User: The target is a DUF3788 family protein from Phycisphaerales, with this sequence: MSQMPQPTHTPWIDRFNTPSIDTLLEQYESHALTLAQNALKGLTEIVETEPAIEWKGLPWRWTCVYRAEGEPEPCVYLIPTPDWPSIAMPVPASVVEELLAKRSSSRYIKETLLHACQVGHIRWAEWSIQGRAQLSDVLGLAQGIINGQPV
The starting minibinder has this one: NEPYTPTEQEIKDLVKNHRKNLPESLSGVTDEEIRDAILALLPYSIKQLRIESGNPEYEFTKEIFPPFIMFLKKNIVKKLQ

Co-folded model of the target and the binder:
């Protein structure tokens, strides 16, 4: 008996069918799913708006895009990349300088920012979230940048 | 959703940033070679992708520039090799 392989539907890459948030997160196994759900909840609380699901081309494809109320430019992105969720955000160069000067700043955060590509006055950073401590560090940075608190 | 091409200053910034992150084996690469690699990887040649994909609505826009910065970060060394 020969069974034909069934097509694998991957909502994240399907440009023509806008997925729900729940559909995007269904790809994750339990630990990664918990991290993605916590990231979604944490970012929604920080920005105080619901994300929009937008097609962002390569490599982000369908992405949860957060804009603070009244602001046209996105402030943070939750990207449902395969295996582990990713968070990306524009970080002002002045904030990078402050973080690098602080002895107490997270090494995980600082190492990414040191290598982040700077265009104009913005460092474009992306983190693959694989643990609760990593998520906590990134959410702390997002809170500081978005709500104007010292990091 | 208007078509977008990165500005000359944005390209200069990208060249500067990628140069500092190149492996030593590529230390001899010129700024012009880095610029050419960036431009070869940017989707302003989206016309070819439209033909290959069969999707005439494929557009490079300002809103997809941030993810393409990440795409460049992942691919530029391979392009220069």
């Amino acid at each position: 008996m020969s069974q034909m392989p069934q097509p694998t539907h991957t909502p994240w890459i399907d440009r023509f069918n806008t997925p729900s948030i729940d559909t995007l997160l269904e790809q994750y196994e339990s630990h990664a799913l918990t991290l993605a759900q916590n990231a979604l909840k944490g970012l929604t609380e920080i920005v105080e708006t619901e994300p929009a699901i937008e097609w962002k081309g390569l490599p982000w494809r369908w992405t949860c895009v957060y804009r603070a109320e009244g602001e046209p430019e996105p402030c943070v992105y939750l990207i449902p990349t395969p295996d582990w969720p990713s968070i990306a955000m524009p970080v002002p160069a002045s904030v990078v300088e402050e973080l690098l000067a602080k002895r107490s700043s997270s090494r995980y955060i600082k190492e990414t920012l040191l290598h982040a590509c700077q265009v104009g006055h913005i460092r474009w950073a992306e983190w693959s979230i694989q643990g609760r401590a990593q998520l906590s560090d990134v959410l702390g940075l997002a809170q500081g940048i978005i709500n104007g608190q010292p990091v | 959703n208007e078509p977008y091409t990165p500005t000359e200053q944005e390209i200069k910034d990208l060249v500067k940033n990628h140069r500092k992150n190149l492996p030593e084996s590529l230390s001899g690469v010129t700024d012009e070679e880095i610029r050419d690699a960036i431009l070869a990887l940017l989707p302003y040649s989206i016309k070819q992708l439209r033909i290959e994909s069969g999707n005439p609505e494929y557009e490079f826009t300002k809103e997809i520039f941030p993810p393409f910065i990440m795409f460049l970060k992942k691919n530029i060394v391979k392009k220069l090799q």
Structures and binding outcomes here are all computed, not measured, so experiments might tell a different story.
Let's begin with helix 3 of the binder, where Ile69 packs against the target's Cys117 and Trp124. Good or bad for predicted binding: I69R?

Advisor: Bad, and by a wide margin. The model no longer settles on a reliable placement for the binder, so there are no new contacts to read. A likely reason is that arginine brings a long, charged side chain to a spot where isoleucine offered a compact, greasy one. The mutation is dropped.

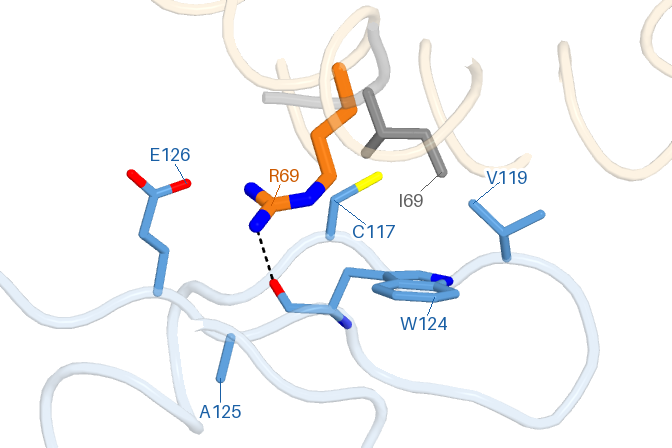
Binder mutation I69R, with the old side chain in gray, the new one in orange, and the target's Cys117, Val119, Trp124, Ala125 and Glu126 in blue. The close-ups each come from a single predicted structure, whose polar contacts are dashed; a bond that most other predictions lack is treated as absent in the text.

User: Next, a pair on the starting design: S45I and K73M. Ser45, in helix 2, has no lasting contact with the target. Lys73, in helix 3, uses its side chain to hydrogen-bond the backbone of the target's His115. Could you give me the predicted verdict on the pair: a help, a hindrance, or neither?

Advisor: A hindrance, and a large one. The predicted complex loses its defined arrangement again, and the starting design stays in place. Methionine cannot replace lysine's side-chain hydrogen bond, which may contribute, but the two mutations came together and neither can be blamed alone.

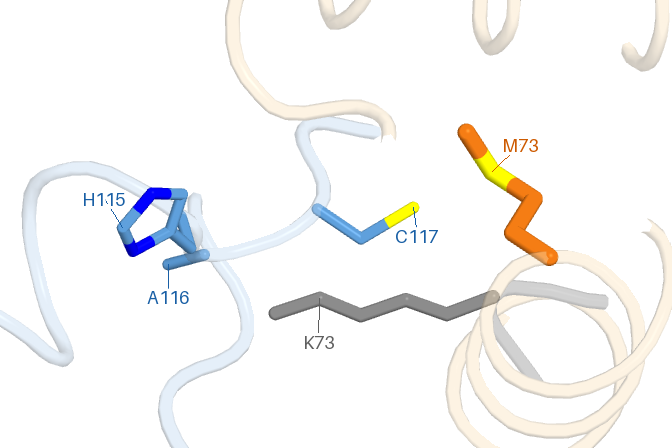
Binder mutation K73M beside the target's His115, Ala116 and Cys117.

User: Now E10V with N55P. Glu10, in helix 1, packs against the target's Val119, and Asn55, in a loop, packs against its Phe16. Is predicted binding to the target enhanced by this variant?

Advisor: No, it is strongly diminished. No trustworthy interface remains in the model, so neither mutation is kept. Proline stiffens a backbone, which may not suit that loop. Valine also removes a negative charge at position 10, and the pair doesn't show which change matters more.

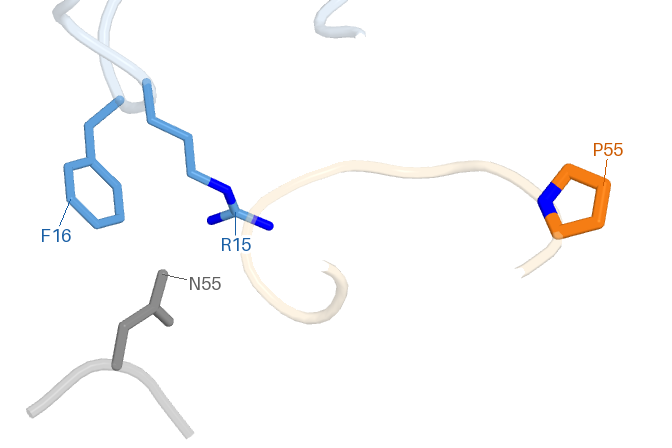
Binder mutation N55P laid onto the earlier design's pose, with the target's Arg15 and Phe16.

User: K73M comes back, this time with I51K. Ile51 sits in helix 2 without a steady target contact, and Lys73 still has its hydrogen bond to the His115 backbone. What is the expected binding outcome?

Advisor: Probably improved binding, so both mutations are carried forward. The backbone of the binder's Lys51 now hydrogen-bonds the target's Arg15. Met73 only grazes His115, Ala116 and Cys117, while the side chain of the binder's Asn21 picks up a hydrogen bond to the His115 backbone. That new bond may make up for the one lost at position 73. K73M was also in the failed pair with S45I, so its effect seems to depend on its company.

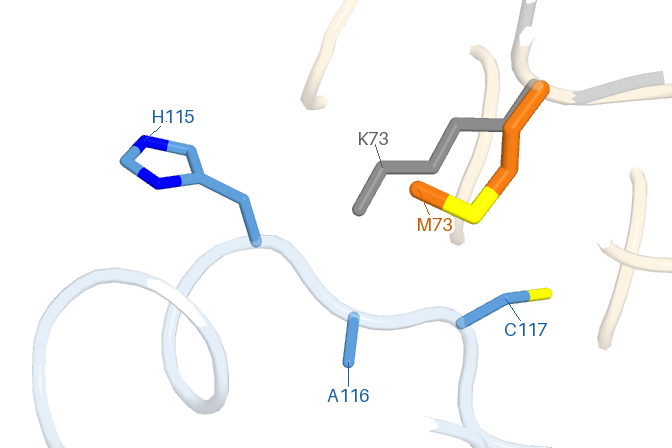
Binder mutation K73M, paired here with I51K, beside the target's His115, Ala116 and Cys117.

User: Both of those newly bonded positions change next: N21D and K51H. Asn21, in helix 1, packs on the target's His115 as well as bonding its backbone, and Lys51 has its backbone bond to Arg15. Good or bad for predicted binding?

Advisor: Bad, and severely so. The binder has no dependable position in the new model, and the best design so far stands. Aspartate puts a negative charge where a neutral side chain was bonding, which may be part of the trouble. The share owed to K51H is unknown.

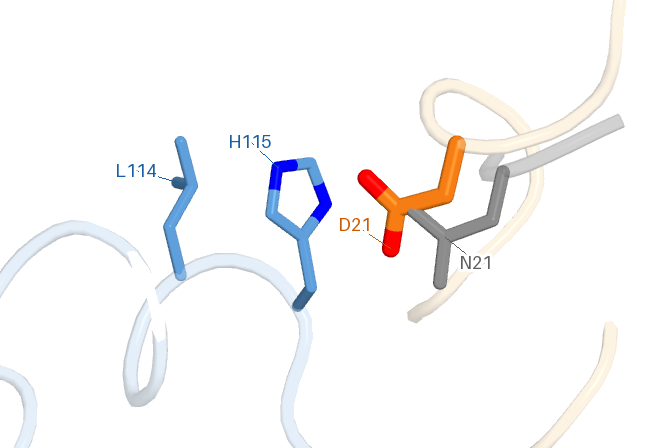
Binder mutation N21D near the target's Leu114 and His115.

User: Here is a single mutation, N17S, in helix 1. Asn17 packs on the target's Cys117 and Gln118, and its side chain hydrogen-bonds the Gln118 backbone. Would you call it a help, a hindrance, or neither for predicted binding?

Advisor: A help, and N17S joins the best design so far. Ser17 keeps the hydrogen bond to the Gln118 backbone and the packing on Cys117, giving up only the packing on Gln118. Nearby, the binder's Leu14 now reaches Cys117 too, and the side chain of its Lys20 bonds the Leu114 backbone. Serine is smaller than asparagine but still polar, which may let the neighbors come closer without losing the bond.

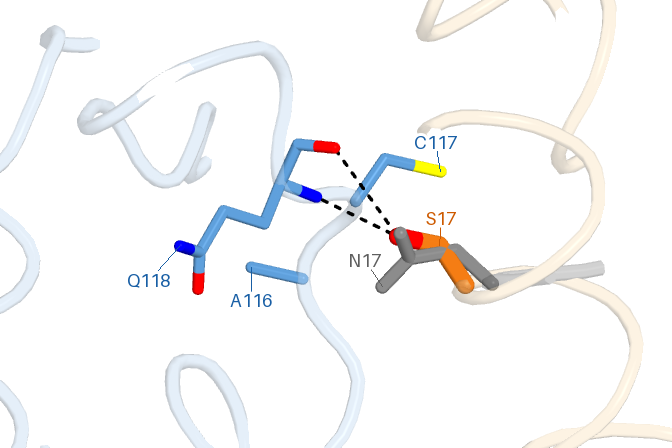
Binder mutation N17S beside the target's Ala116, Cys117 and Gln118.

User: Three at once: D13L, E52L and P66L. Asp13, in helix 1, packs on the target's Val119 and bonds the Gly120 backbone through its side chain. Glu52, in helix 2, packs on Arg15, Trp55 and Leu58, and its backbone bonds Arg15. Pro66, in helix 3, packs on Trp60 and Trp124. Is predicted binding enhanced?

Advisor: No, it is greatly diminished, and all three are discarded. The model can't place the binder with any certainty. Two of the leucines remove negative charges, one of them next to the target's positive Arg15, which is a plausible cost. The trio can't be separated, though.

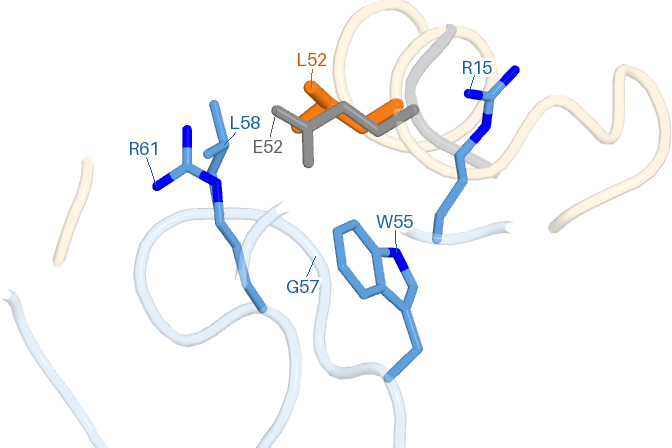
Binder mutation E52L laid onto the earlier design's pose, with the target's Arg15, Trp55, Gly57, Leu58 and Arg61.

User: Then H18L and P67Q. His18, in helix 1, packs on the target's Cys117, and Pro67, in helix 3, packs on its Trp60. What binding outcome is expected?

Advisor: Probably much diminished binding, so neither is kept. Leu18 still packs on Cys117, and Gln67 touches both Lys56 and Trp60. Around them, however, Glu63 loses a backbone hydrogen bond to Lys56, and Pro66 loses its packing on Trp60. Swapping a greasy proline for polar glutamine may disturb this aromatic patch, but H18L came along and the split is unclear.

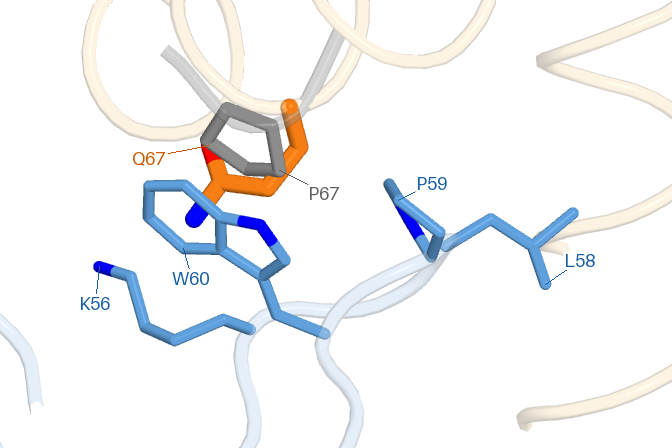
Binder mutation P67Q among the target's Lys56, Leu58, Pro59 and Trp60.

User: Back to helix 1 for L14M and K20F. Leu14 packs on the target's Cys117 and Val119. Lys20 bonds the Leu114 backbone through its side chain, though it also lies near the like-charged Arg123. Good or bad for predicted binding?

Advisor: Bad, by a large margin, and the best design so far is unchanged. The predicted interface dissolves. Phenylalanine cannot form lysine's side-chain hydrogen bond, a possible cause, whereas methionine is greasy like leucine. Even so, the pair leaves the blame open.

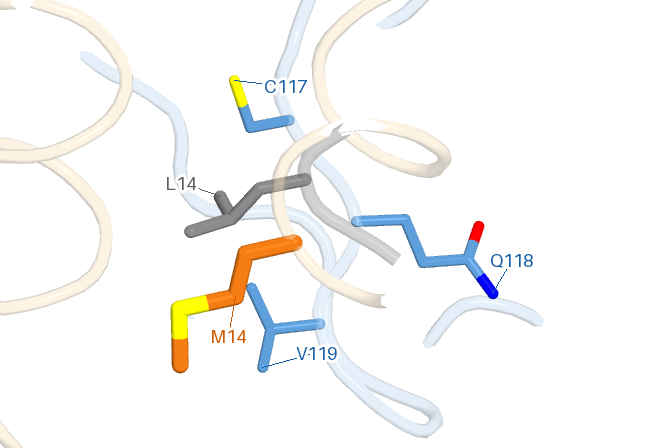
Binder mutation L14M laid onto the earlier design's pose, with the target's Cys117, Gln118 and Val119.

User: A single mutation again: F65L, in helix 3, where Phe65 packs on the target's Val119. What is the predicted verdict: a help, a hindrance, or neither?

Advisor: A hindrance, and a big one for a swap between two greasy residues. No well-defined complex survives in the model, and Phe65 stays. Leucine is smaller and lacks the aromatic ring, so it may fill this spot poorly.

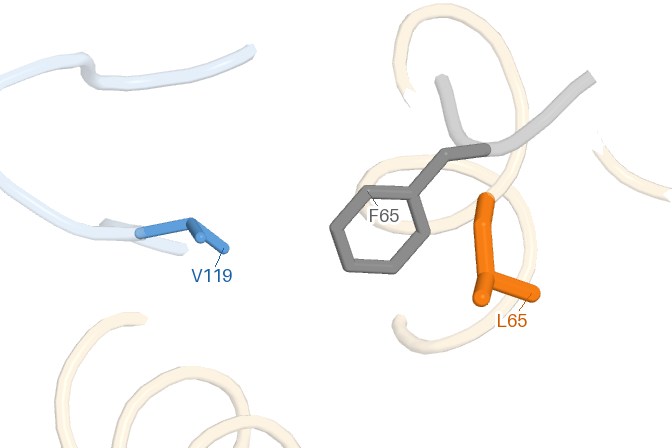
Binder mutation F65L laid onto the earlier design's pose, with the target's Val119.

User: H18L returns with a new partner, F68W. His18 still packs on the target's Cys117, while Phe68, in helix 3, has no steady target contact. Is predicted binding enhanced by this variant?

Advisor: Yes, enhanced, and both mutations are carried forward. Leu18 packs on Cys117 just as histidine did, and Trp68 still has no steady contact. Elsewhere, the binder's Ile64 gains packing on Lys56, while Glu52 loses its backbone bond to Arg15. These contacts don't clearly explain the gain. They do suggest that H18L need not be harmful, despite its earlier failure alongside P67Q.

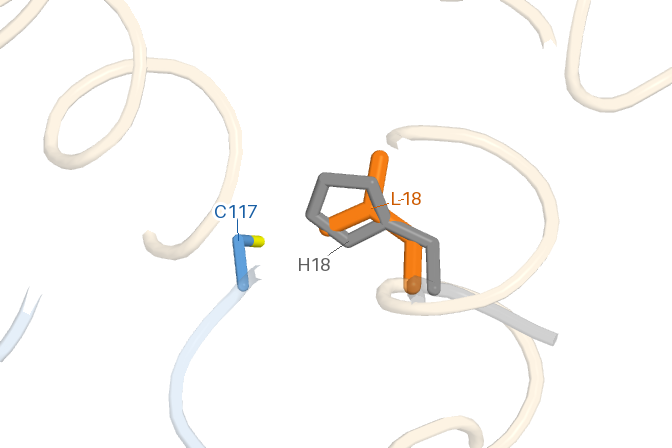
Binder mutation H18L beside the target's Cys117.

User: Now K20L with I69V. In the best design so far, Lys20 is listed only as lying near the like-charged Arg123, and Ile69 packs on Cys117 and Trp124. What is the expected binding outcome?

Advisor: Probably diminished binding, a plain loss but not a collapse. Leu20 makes no steady contact, and Val69 keeps Cys117 but no longer packs on Trp124. Valine is smaller than isoleucine, which could account for the lost packing. Neither mutation is kept, and their separate effects are unknown.

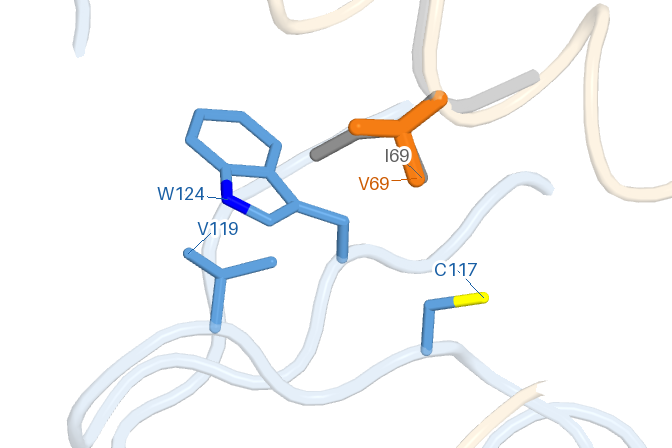
Binder mutation I69V with the target's Cys117, Val119 and Trp124.

User: Two in helix 2: S45I and E52D. Ser45 has no lasting target contact, and Glu52 now forms a salt bridge with the target's Arg61. Good or bad for predicted binding?

Advisor: Bad, again a plain loss. Ile45 only brushes Leu58. Asp52 packs on Trp55 and bonds Arg15 through its backbone, but the salt bridge with Arg61 is gone. Aspartate is shorter than glutamate, which may explain that. Both mutations are dropped, with the blame undivided.

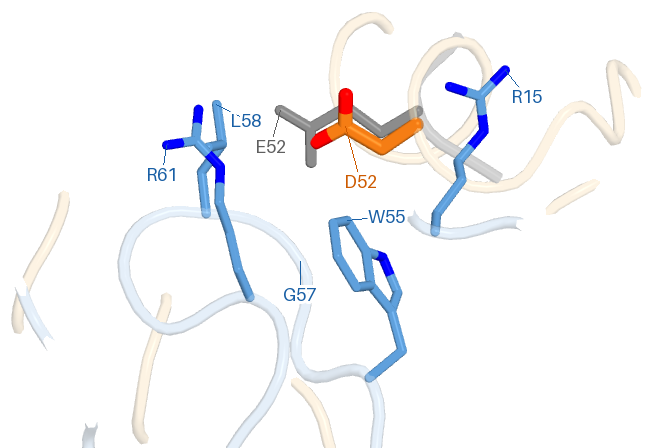
Binder mutation E52D, paired here with S45I, near the target's Arg15, Trp55, Gly57, Leu58 and Arg61.

User: E52D is back, now with E57K and I64D. Glu52 has its salt bridge to Arg61, Glu57 sits in a loop without steady contact, and Ile64, in helix 3, packs on the target's Lys56. A help, a hindrance, or neither, by the predictions?

Advisor: A help, and all three are carried forward. This time Asp52 forms a salt bridge with Arg15, hydrogen-bonds Trp55 and packs on both. Lys57 and Asp64 have no steady contact, but the binder's Lys62 now pairs with the target's Glu73, and its Glu63 with Arg67. The added pairings of opposite charges may outweigh the packing lost at position 64. Credit belongs to the trio, not to E52D alone.

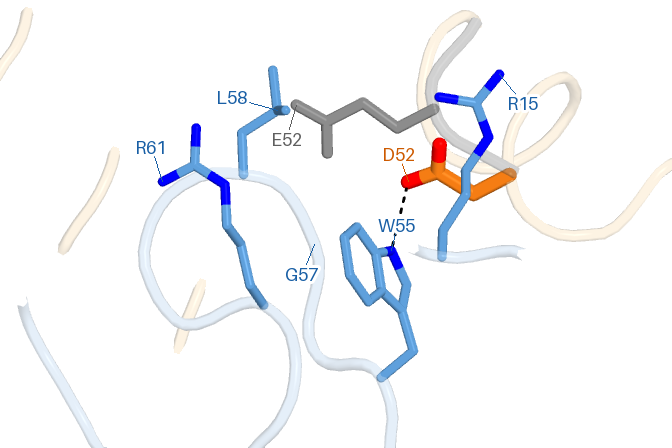
Binder mutation E52D, combined here with E57K and I64D, near the target's Arg15, Trp55, Gly57, Leu58 and Arg61.

User: Next come N21S and D52W. Asn21 bonds the His115 backbone and packs on His115, and Asp52 has the contacts you just described. Is predicted binding enhanced?

Advisor: No, it is sharply diminished, and both are rejected. Ser21 loses its steady contacts. Trp52 still packs on Arg15 and Trp55, with a backbone bond to Arg15, and the binder's Phe71 gains Leu58. The aromatic ring adds bulk but cannot replace aspartate's charge pairing with Arg15, a likely part of the loss.

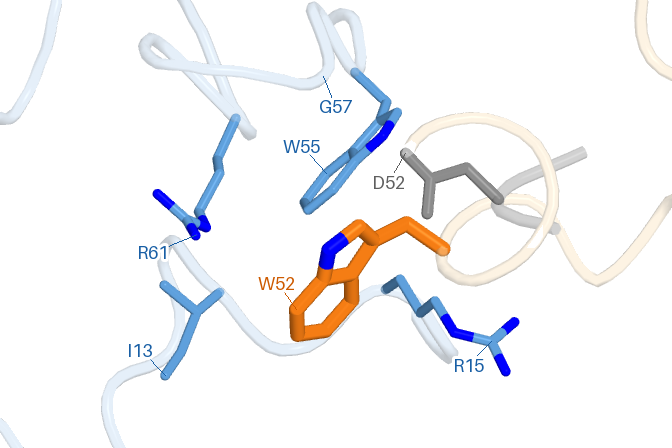
Binder mutation D52W with the target's Ile13, Arg15, Trp55, Gly57 and Arg61.

User: One small change in helix 1: D13N. Asp13 packs on the target's Val119, and its side chain bonds the Gly120 backbone. What binding outcome is expected?

Advisor: Probably much diminished binding, so Asp13 stays. Asn13 shows the same packing and the same hydrogen bond, so the contacts don't explain the drop. The mutation does remove a negative charge, which may matter here in a way the contacts miss.

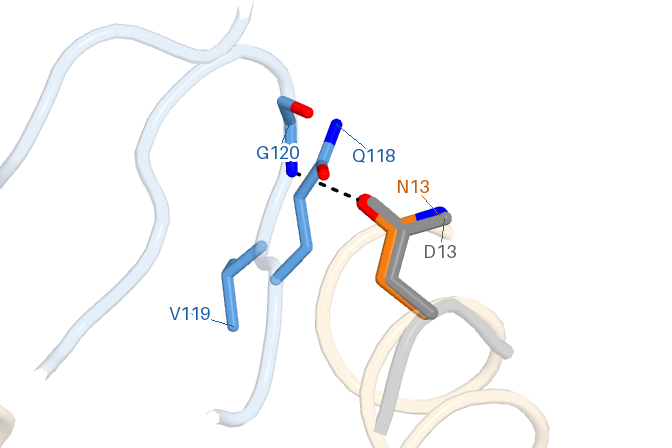
Binder mutation D13N beside the target's Gln118, Val119 and Gly120.

User: And E63D, in helix 3? Glu63 forms salt bridges with the target's Lys56 and Arg67, though it lies near the like-charged Glu54. Good or bad for predicted binding?

Advisor: Neither good nor bad: it ranks about level, so it isn't adopted. Asp63 loses both salt bridges and sits near the like-charged Glu73. Lys62 loses its pairing with Glu73 and Gln48 its packing on Leu58, while Lys74 gains Pro59. Aspartate's shorter reach may explain the lost pairings, but the contacts don't show why the ranking holds.

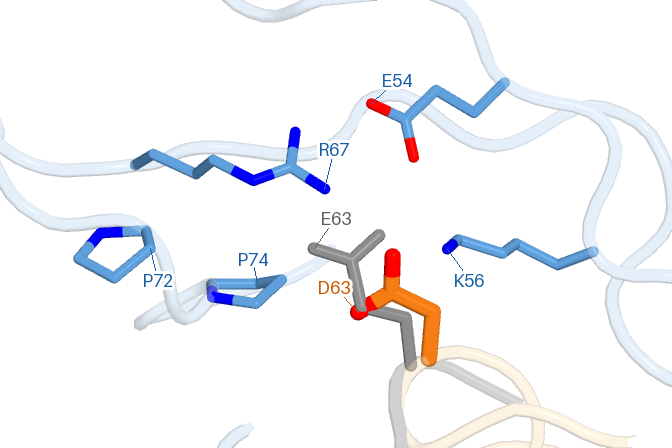
Binder mutation E63D near the target's Glu54, Lys56, Arg67, Pro72 and Pro74.

User: Which candidate is best overall, then?

Advisor: The one that took on E52D, E57K and I64D, on top of I51K, K73M, N17S, H18L and F68W. It is predicted to be far better than the starting design. Its sequence is: NEPYTPTEQEIKDLVKSLRKNLPESLSGVTDEEIRDAILALLPYSIKQLRKDSGNPKYEFTKEDFPPWIMFLMKNIVKKLQ

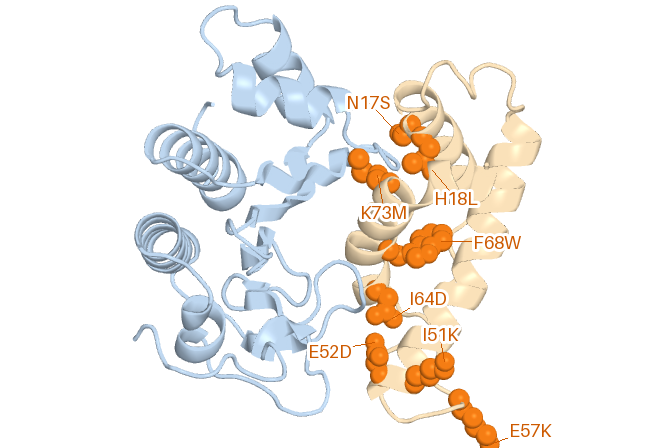
The whole final complex, target in pale blue and binder in pale orange, with side chains that differ from the start shown as orange spheres.

User: So what does this target want from a binder?

Advisor: The predictions favor a greasy core with well-placed polar and charged groups around it. In helix 3, Phe65 and Ile69 cover Val119, Cys117 and Trp124. Keep position 65 aromatic, since leucine alone costs a lot, and keep 69 greasy, since arginine alone does too. Valine at 69 is unsettled, as it was tried only with K20L. Pro66 and Pro67 cover the target's tryptophans, and changes there appeared only in losing combinations.

In helix 1, keep aspartate at 13, where even asparagine is predicted to be costly. Serine suits 17, being small and still able to bond the Gln118 backbone. Asparagine looks best at 21, though aspartate and serine were each tested only in pairs. Leucine at 18 and methionine at 73 can work, but each has both a winning and a losing combination behind it.

Near Arg15, an acidic residue at 52 looks favorable. Aspartate there won in one combination and lost in another, while leucine and tryptophan appeared only in losing ones. At 63, glutamate and aspartate rank about equally.

What to avoid, then, is charge in the greasy core, a smaller side chain at 65, and the loss of the acid at 13.